The target is a DUF4406 domain-containing protein from Pseudomonadota, or possibly one domain of it: MKRLYIAGPMSGLPDLNFPAFHAEAARLRDLGYRVVNPAEINVDPSLGWAACMRADIAQLVTCDGVALLPGWENSRGARLEQHIAQSLGMPTVPAAALVDRVTEVEPCTC

The starting binder is a nanobody: DVQLVESGGGLVQPGGSLRLSCAASGFNLSRASMSWFRQAPGKEREFIGAIPPRTGKTYYADSEKGRFTISRDNSKNTLYLQMNSLRPEDTAVYYCAALDVVDEKDVGWLIYWGQGTLVTVSS

Computed backbone of the complex, before any changes:
């Protein structure tokens, strides 16, 4: 199954935009994706940008691709995450374009 | 080669209607997740809606108020966006996009964009 990292703006938005991250994570999980959600990683943003980014990047590099929230282009953190993903050959796509269910289920009964 | 070409844009008065087309070549449109986006001047690209390949159930952005309808014609390999009750705020370049296009050499998760068609809503 594809493992997706959600990237998007947090700083300067109401509730650090966590509701948007949580809603998109829930939607993508309902479609069958495994989702890494930074709002679940960075529960205490007061730790500072660099500490949060280190935790996020550690998870990002384990993912198969990045789902981009609206406004990511104007976010320092999201731009860095997109750049890392692109440099590692990971697909980066608008999260909203992911509407098809992941139907590729290959259960192992060994 | 995968190609998406939008057409049907132009100048329309407020309250008017317009239908945009997105002709696909190099792949079977019915096998891809197809979507419409728009970008107003100085703004970020905004999702309008998408139609998945198998079910035909169309998804629209929460901000969309039911004025737009996405459809496709598999026999013409073409995606459509019907826009009604147009407002000046709808002025933008409209793009179609294809996700998970499959051909002999493409496997996986890529997004392809058309070049866009301009819609201007003004008196």

Residues are numbered sequentially along each chain, not by an antibody scheme. All structures and effects described here are computed predictions, plausible but untested by experiment.

The site centres on a largely nonpolar stretch of the target, running from loop residue P91 through strand residues V93 and P94 and helical A96 and A97 to a loop bearing L98, V99 and the acidic D100. The target's K2, L4 and G65 lie alongside. The binder's CDR2 meets target V99 and D100, while its CDR3 covers the area around K2, P91, V93 and L98. From the binder's framework, F37 and F47 rest on target P94 and A96, and E44 reaches target G71, E73 and N74.

## Round 1: D100A

Problem: What happens when D100A removes a negative charge from the binder's CDR3?

Solution: Predicted binding is about the same, so the starting design stays. The aspartate only grazes target K2, and alanine has no lasting contact. Although the charges of aspartate and lysine are opposite, this pairing appears to contribute little.

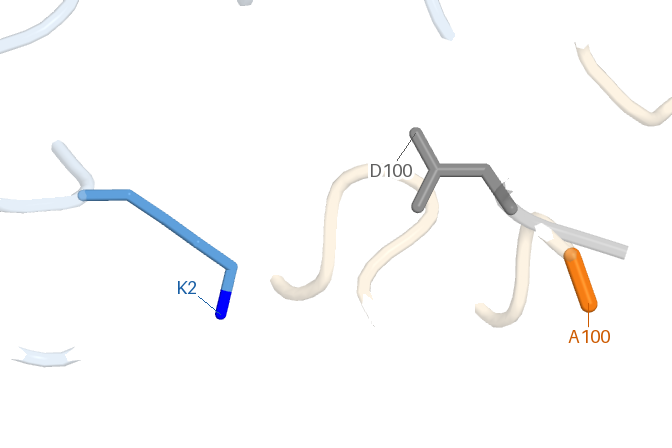
Binder substitution D100A beside target K2, with the old side chain in gray, the new one in orange and the target in blue. Each close-up shows one of several predicted models, with close polar atoms joined by dashes; only those that persist from model to model count as bonds in the text.

## Round 2: P52K

Problem: P52K replaces a rigid CDR2 proline with a long, positive lysine. How does the design fare?

Solution: It is predicted to bind more weakly, and P52 is retained. Proline sits against target V99 and D100, whereas the lysine variant cannot be placed reliably on the target. Proline's compact shape or its hold on the backbone may matter here.

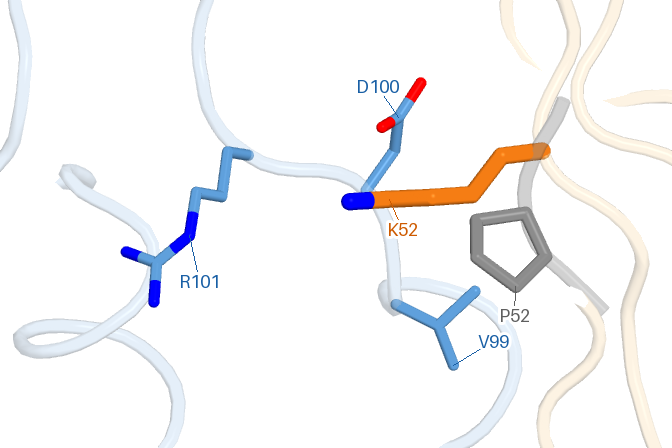
Binder substitution P52K with target V99, D100 and R101.

## Round 3: P53K

Problem: What does the same exchange do at the next CDR2 position, as P53K?

Solution: The modelled interaction gets much stronger, making this the best design so far. Both residues lie against target D100, but K53 adds a backbone hydrogen bond to it, while binder P52 loses its contact with that aspartate. Unlike proline, lysine has a backbone NH to donate, and its charge suits an acidic neighbour. Either feature could contribute.

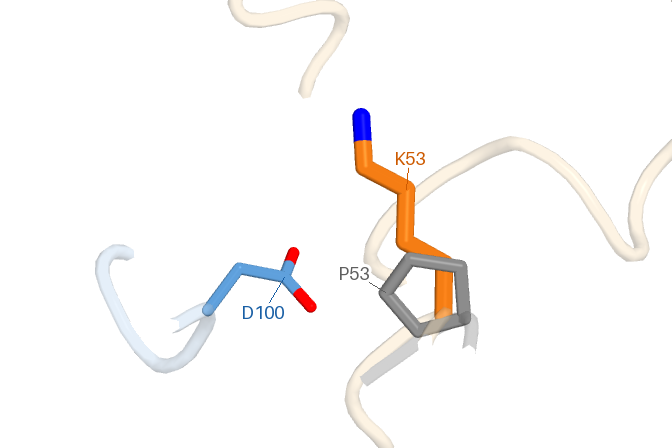
Binder substitution P53K with target D100.

## Round 4: W109I

Problem: With K53 in place, W109I trades a bulky CDR3 tryptophan for isoleucine. What follows?

Solution: The substitution is expected to help, and it joins P53K in the best design so far. Tryptophan touches target K2, L4, P91 and V93, and isoleucine keeps all of these except L4. A smaller, branched side chain may fit this mostly nonpolar patch more comfortably, even though it covers less.

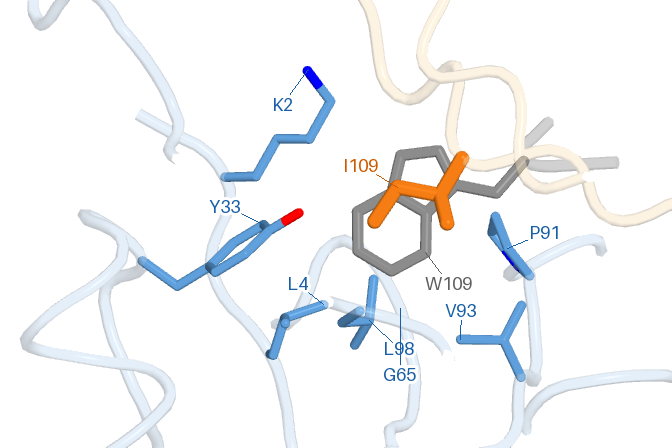
Binder substitution W109I among target residues including K2, L4, P91 and V93.

## Round 5: I111F

Problem: How does an aromatic ring nearby in CDR3, from I111F, affect the design?

Solution: The modelled interaction is essentially unchanged, and I111 stays. Phenylalanine keeps the contacts with target V93 and P94 and also reaches A97. Meanwhile, binder E44 loses its packing and hydrogen bond with target G71, and binder L99 leaves target V93. The gain and losses may cancel.

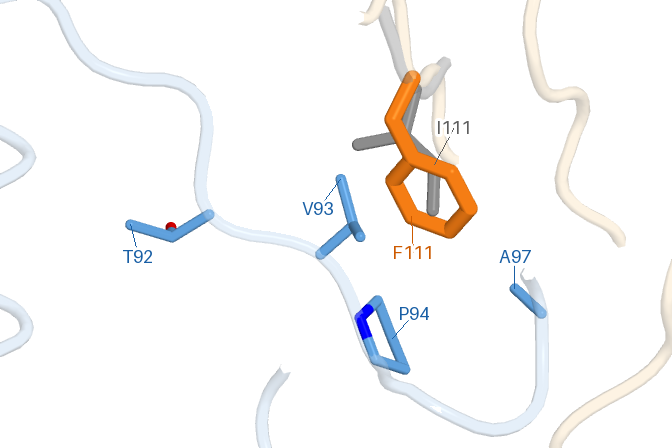
Binder substitution I111F with target T92, V93, P94 and A97.

## Round 6: I109F

Problem: I109F gives CDR3 a side chain between isoleucine and tryptophan in size. What is the effect?

Solution: This variant is predicted to bind more weakly, so I109 remains. Phenylalanine retains target K2, P91 and V93 and extends to L4, Y33 and L98. Both aromatic residues tried here touch more of the target than isoleucine yet fare worse, suggesting that shape matters more than reach.

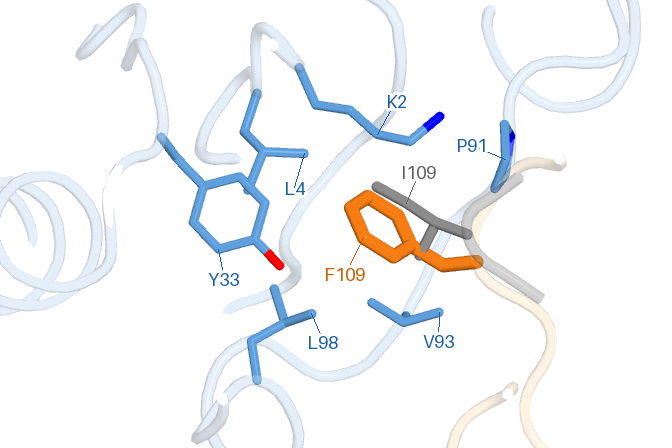
Binder substitution I109F with target K2, L4, Y33, P91, V93 and L98.

## Round 7: K53H

Problem: What comes of K53H, which puts histidine in place of the CDR2 lysine?

Solution: The change is expected to hurt, and K53 is kept. Histidine lies against target D100 and makes a backbone hydrogen bond to it, just as lysine does, so the contacts do not explain the difference. One possibility is that histidine, mostly uncharged at neutral pH, attracts the aspartate less.

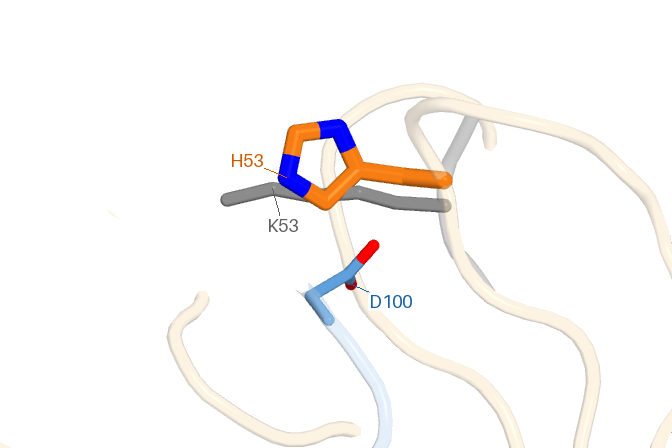
Binder substitution K53H with target D100.

## Round 8: S35P

Problem: S35P introduces proline at the end of CDR1. How does the design respond?

Solution: The modelled interaction gets much weaker, and serine stays. S35 only brushes target A97, while proline settles against it. Elsewhere, binder V107 gains a backbone hydrogen bond to target K2, but binder I109 loses K2 and binder E44 loses its packing with target E73. These scattered shifts suggest that proline disturbs the backbone supporting the binding face.

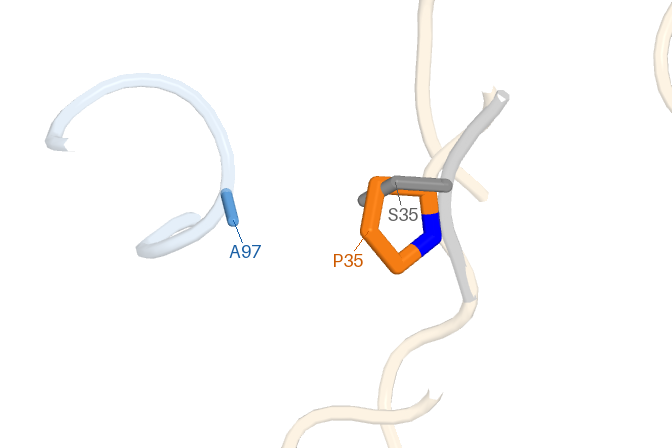
Binder substitution S35P with target A97.

## Round 9: L99M

Problem: In CDR3, L99M exchanges branched leucine for unbranched methionine. What results?

Solution: Weaker binding is predicted, so L99 is retained. Leucine rests on target V93 and L98, and methionine adds A97 to these. The contacts alone do not account for the decline, though holding a more flexible side chain still may carry a cost.

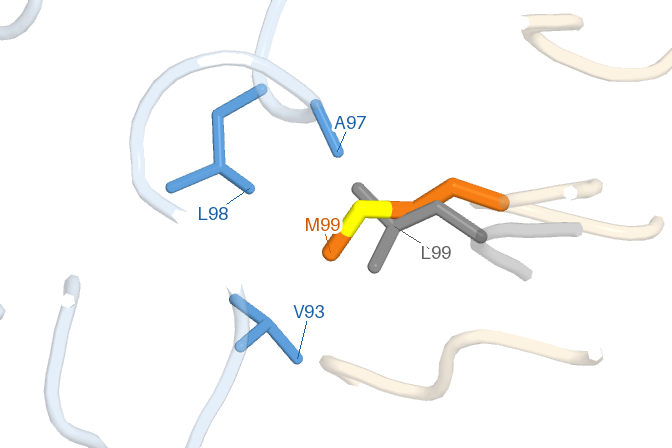
Binder substitution L99M with target V93, A97 and L98.

## Round 10: D103E

Problem: What happens when D103E lengthens an acidic CDR3 side chain by one carbon?

Solution: Predicted binding hardly moves, and the substitution is not carried forward. Aspartate skims target K2, whereas glutamate skims target V102 and T103. Neither engages firmly, which probably explains why they are interchangeable.

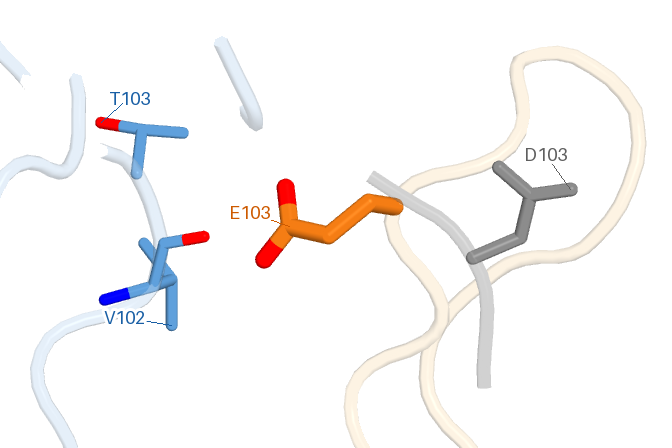
Binder substitution D103E with target V102 and T103.

## Round 11: I109T

Problem: I109T keeps a branched side chain in CDR3 but makes it smaller and polar. How does it compare?

Solution: The modelled interaction gets weaker, and isoleucine stays. Its contacts with target K2, P91 and V93 disappear with threonine, although binder L110 now meets P91. Taken with the aromatic variants, this suggests that position 109 suits a nonpolar side chain of moderate size.

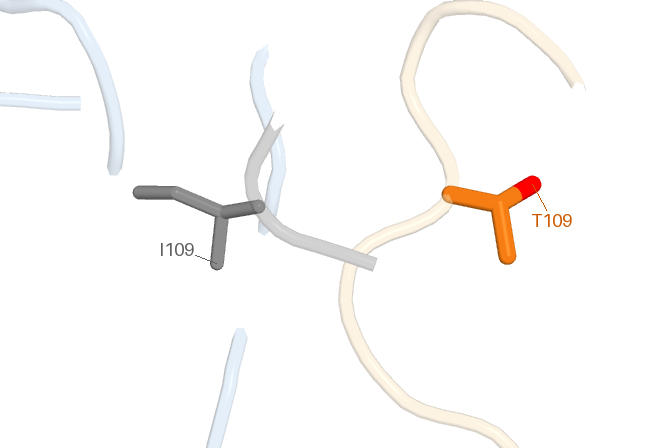
Binder substitution I109T, with the old binder laid onto the new pose and no target residue near enough to draw.

## Round 12: S33H

Problem: What does S33H do by replacing a small CDR1 serine with histidine?

Solution: It is expected to hurt greatly, so S33 is kept. Serine forms a hydrogen bond with target D100, and the histidine variant has no dependable bound arrangement. The ring may be too large for the space beside that aspartate, but this remains an inference.

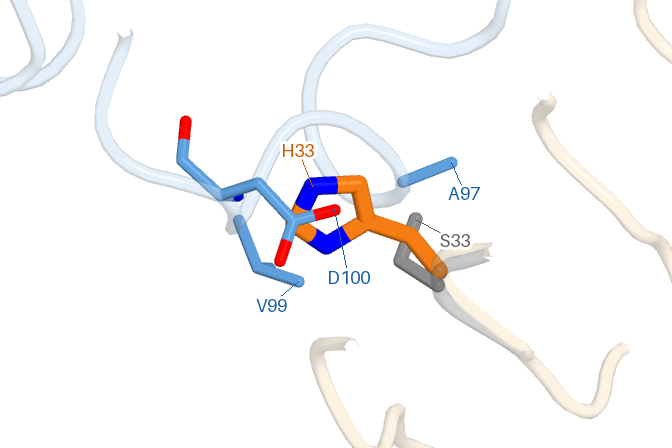
Binder substitution S33H, laid onto the earlier design's pose, with target A97, V99 and D100.

## Round 13: P52F

Problem: P52F places a large nonpolar ring in CDR2. What is the outcome?

Solution: The variant is predicted to bind far more weakly, and proline remains. P52 rests on target V99, while phenylalanine leaves the binder's placement uncertain. Since charged and aromatic replacements both do poorly, the position probably depends on proline's small size or rigidity.

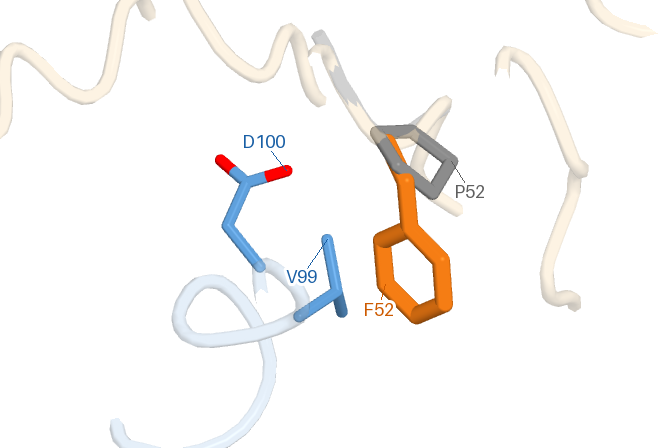
Binder substitution P52F, laid onto the earlier design's pose, with target V99 and D100.

## Round 14: V107Y

Problem: V107Y turns a CDR3 valine into the larger, hydroxyl-bearing tyrosine. How does the design fare?

Solution: It is predicted to bind more tightly, and Y107 joins K53 and I109 in the best design so far. Valine scarcely reaches target D64. Tyrosine lies against D64, G89, M90 and P91, hydrogen bonds to the backbone of target L88, and makes a backbone hydrogen bond to target K2.

A broad ring with a polar tip seems well suited to this surface of loops and accessible backbone. The gain comes even though binder E44 loses its contact with target G71 and its hydrogen bond to N74.

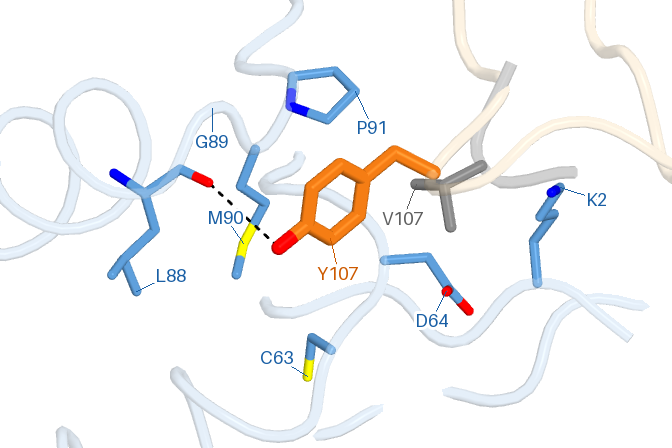
Binder substitution V107Y with target K2, C63, D64, L88, G89, M90 and P91.

## Round 15: E104T

Problem: With Y107 in place, what follows when E104T swaps a CDR3 glutamate for neutral threonine?

Solution: No real change in binding is predicted, so E104 stays. Neither residue keeps a stable contact with the target. Binder E44 regains its hydrogen bond to target N74, without evident benefit.

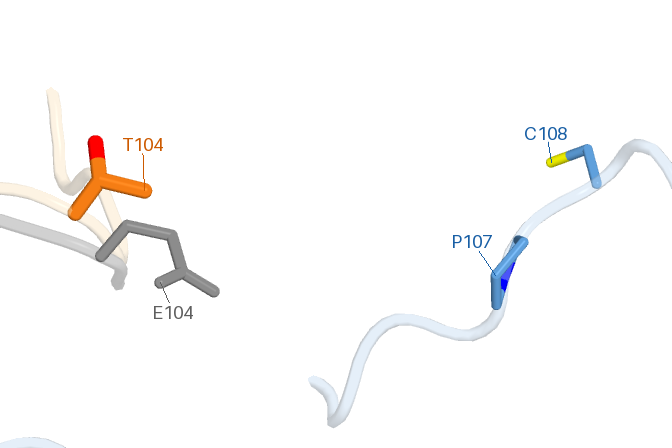
Binder substitution E104T with target P107 and C108.

## Round 16: I111F

Problem: How does I111F behave now that CDR3 carries Y107?

Solution: The modelled interaction again holds about level, and isoleucine is retained. In this design I111 touches only target V93. Phenylalanine adds P94, but binder F37 loses target A97, so the larger side chain seems to redistribute the packing without improving it.

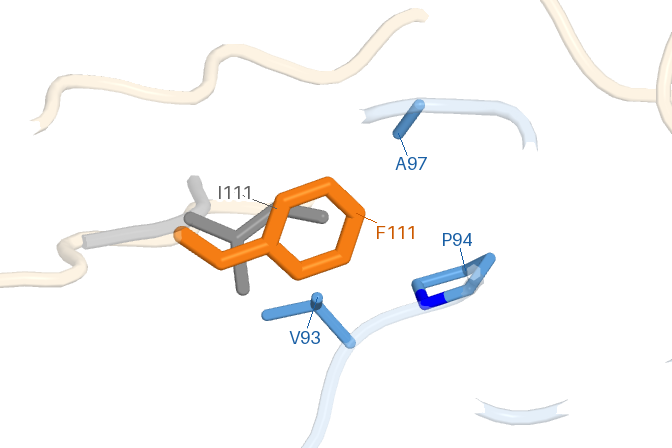
Binder substitution I111F with target V93, P94 and A97.

## Round 17: I111V

Problem: What if I111V shortens that same CDR3 side chain by one carbon?

Solution: Much weaker binding is predicted, and I111 stays. Valine still meets target V93 and also touches P94, so the contacts do not explain the large drop. Given that phenylalanine is tolerated, the position may need at least isoleucine's bulk, perhaps to support the loop.

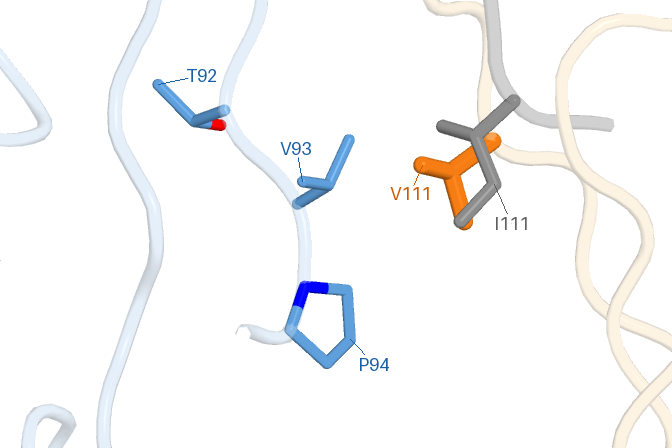
Binder substitution I111V with target T92, V93 and P94.

## Round 18: K105R

Problem: K105R exchanges one positive CDR3 residue for another. What is the effect?

Solution: The substitution is expected to hurt, so lysine remains. K105 makes a backbone hydrogen bond to target K2, whereas arginine has no persistent contact. Its broader end may shift the loop, which would let a side-chain change break a backbone interaction.

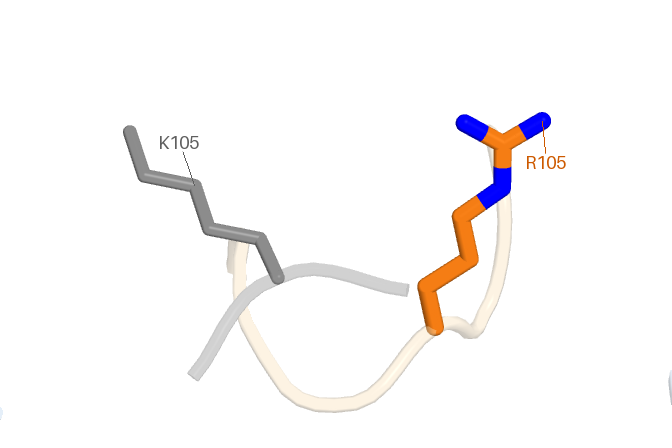
Binder substitution K105R, with the old binder laid onto the new pose and no target residue near enough to draw.

## The final design

The best design overall carries P53K, W109I and V107Y: DVQLVESGGGLVQPGGSLRLSCAASGFNLSRASMSWFRQAPGKEREFIGAIPKRTGKTYYADSEKGRFTISRDNSKNTLYLQMNSLRPEDTAVYYCAALDVVDEKDYGILIYWGQGTLVTVSS

It is predicted to bind far more tightly than the starting nanobody, and its interface is modelled with confidence.

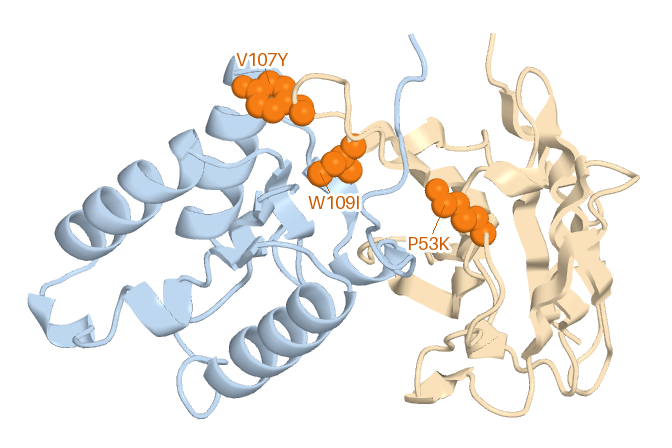
The whole final complex, with the target in pale blue, the binder in pale orange and the side chains that differ from the start as orange spheres.

## What this target wants from a binder

Around target V99 and D100, the predictions favor small binder residues, S33 and P52, together with lysine at 53. S33 and K53 both hydrogen bond to the aspartate, and binder R54 bonds to the backbone of target R101.

Along the target's nonpolar stretch from P91 to L98, they favor leucine at binder position 99, a medium aliphatic residue such as isoleucine at 109, and isoleucine or phenylalanine at 111. The framework aromatics F37, F47 and W113 also line this stretch, though none is varied here. At 107, tyrosine is favored, covering target D64 and G89 to P91 while bonding to L88. Binder V102, K105 and Y107 hold target K2 through backbone hydrogen bonds.

The predictions argue against larger residues at binder positions 33 and 52, proline at 35, aromatics or threonine at 109, and valine at 111. Even the mild-looking K53H, L99M and K105R are expected to hurt, while the substitutions tried at binder positions 100, 103 and 104 make little difference. Touching more of the target does not by itself improve predicted binding, which appears to depend on each side chain's size, shape and polarity suiting its place.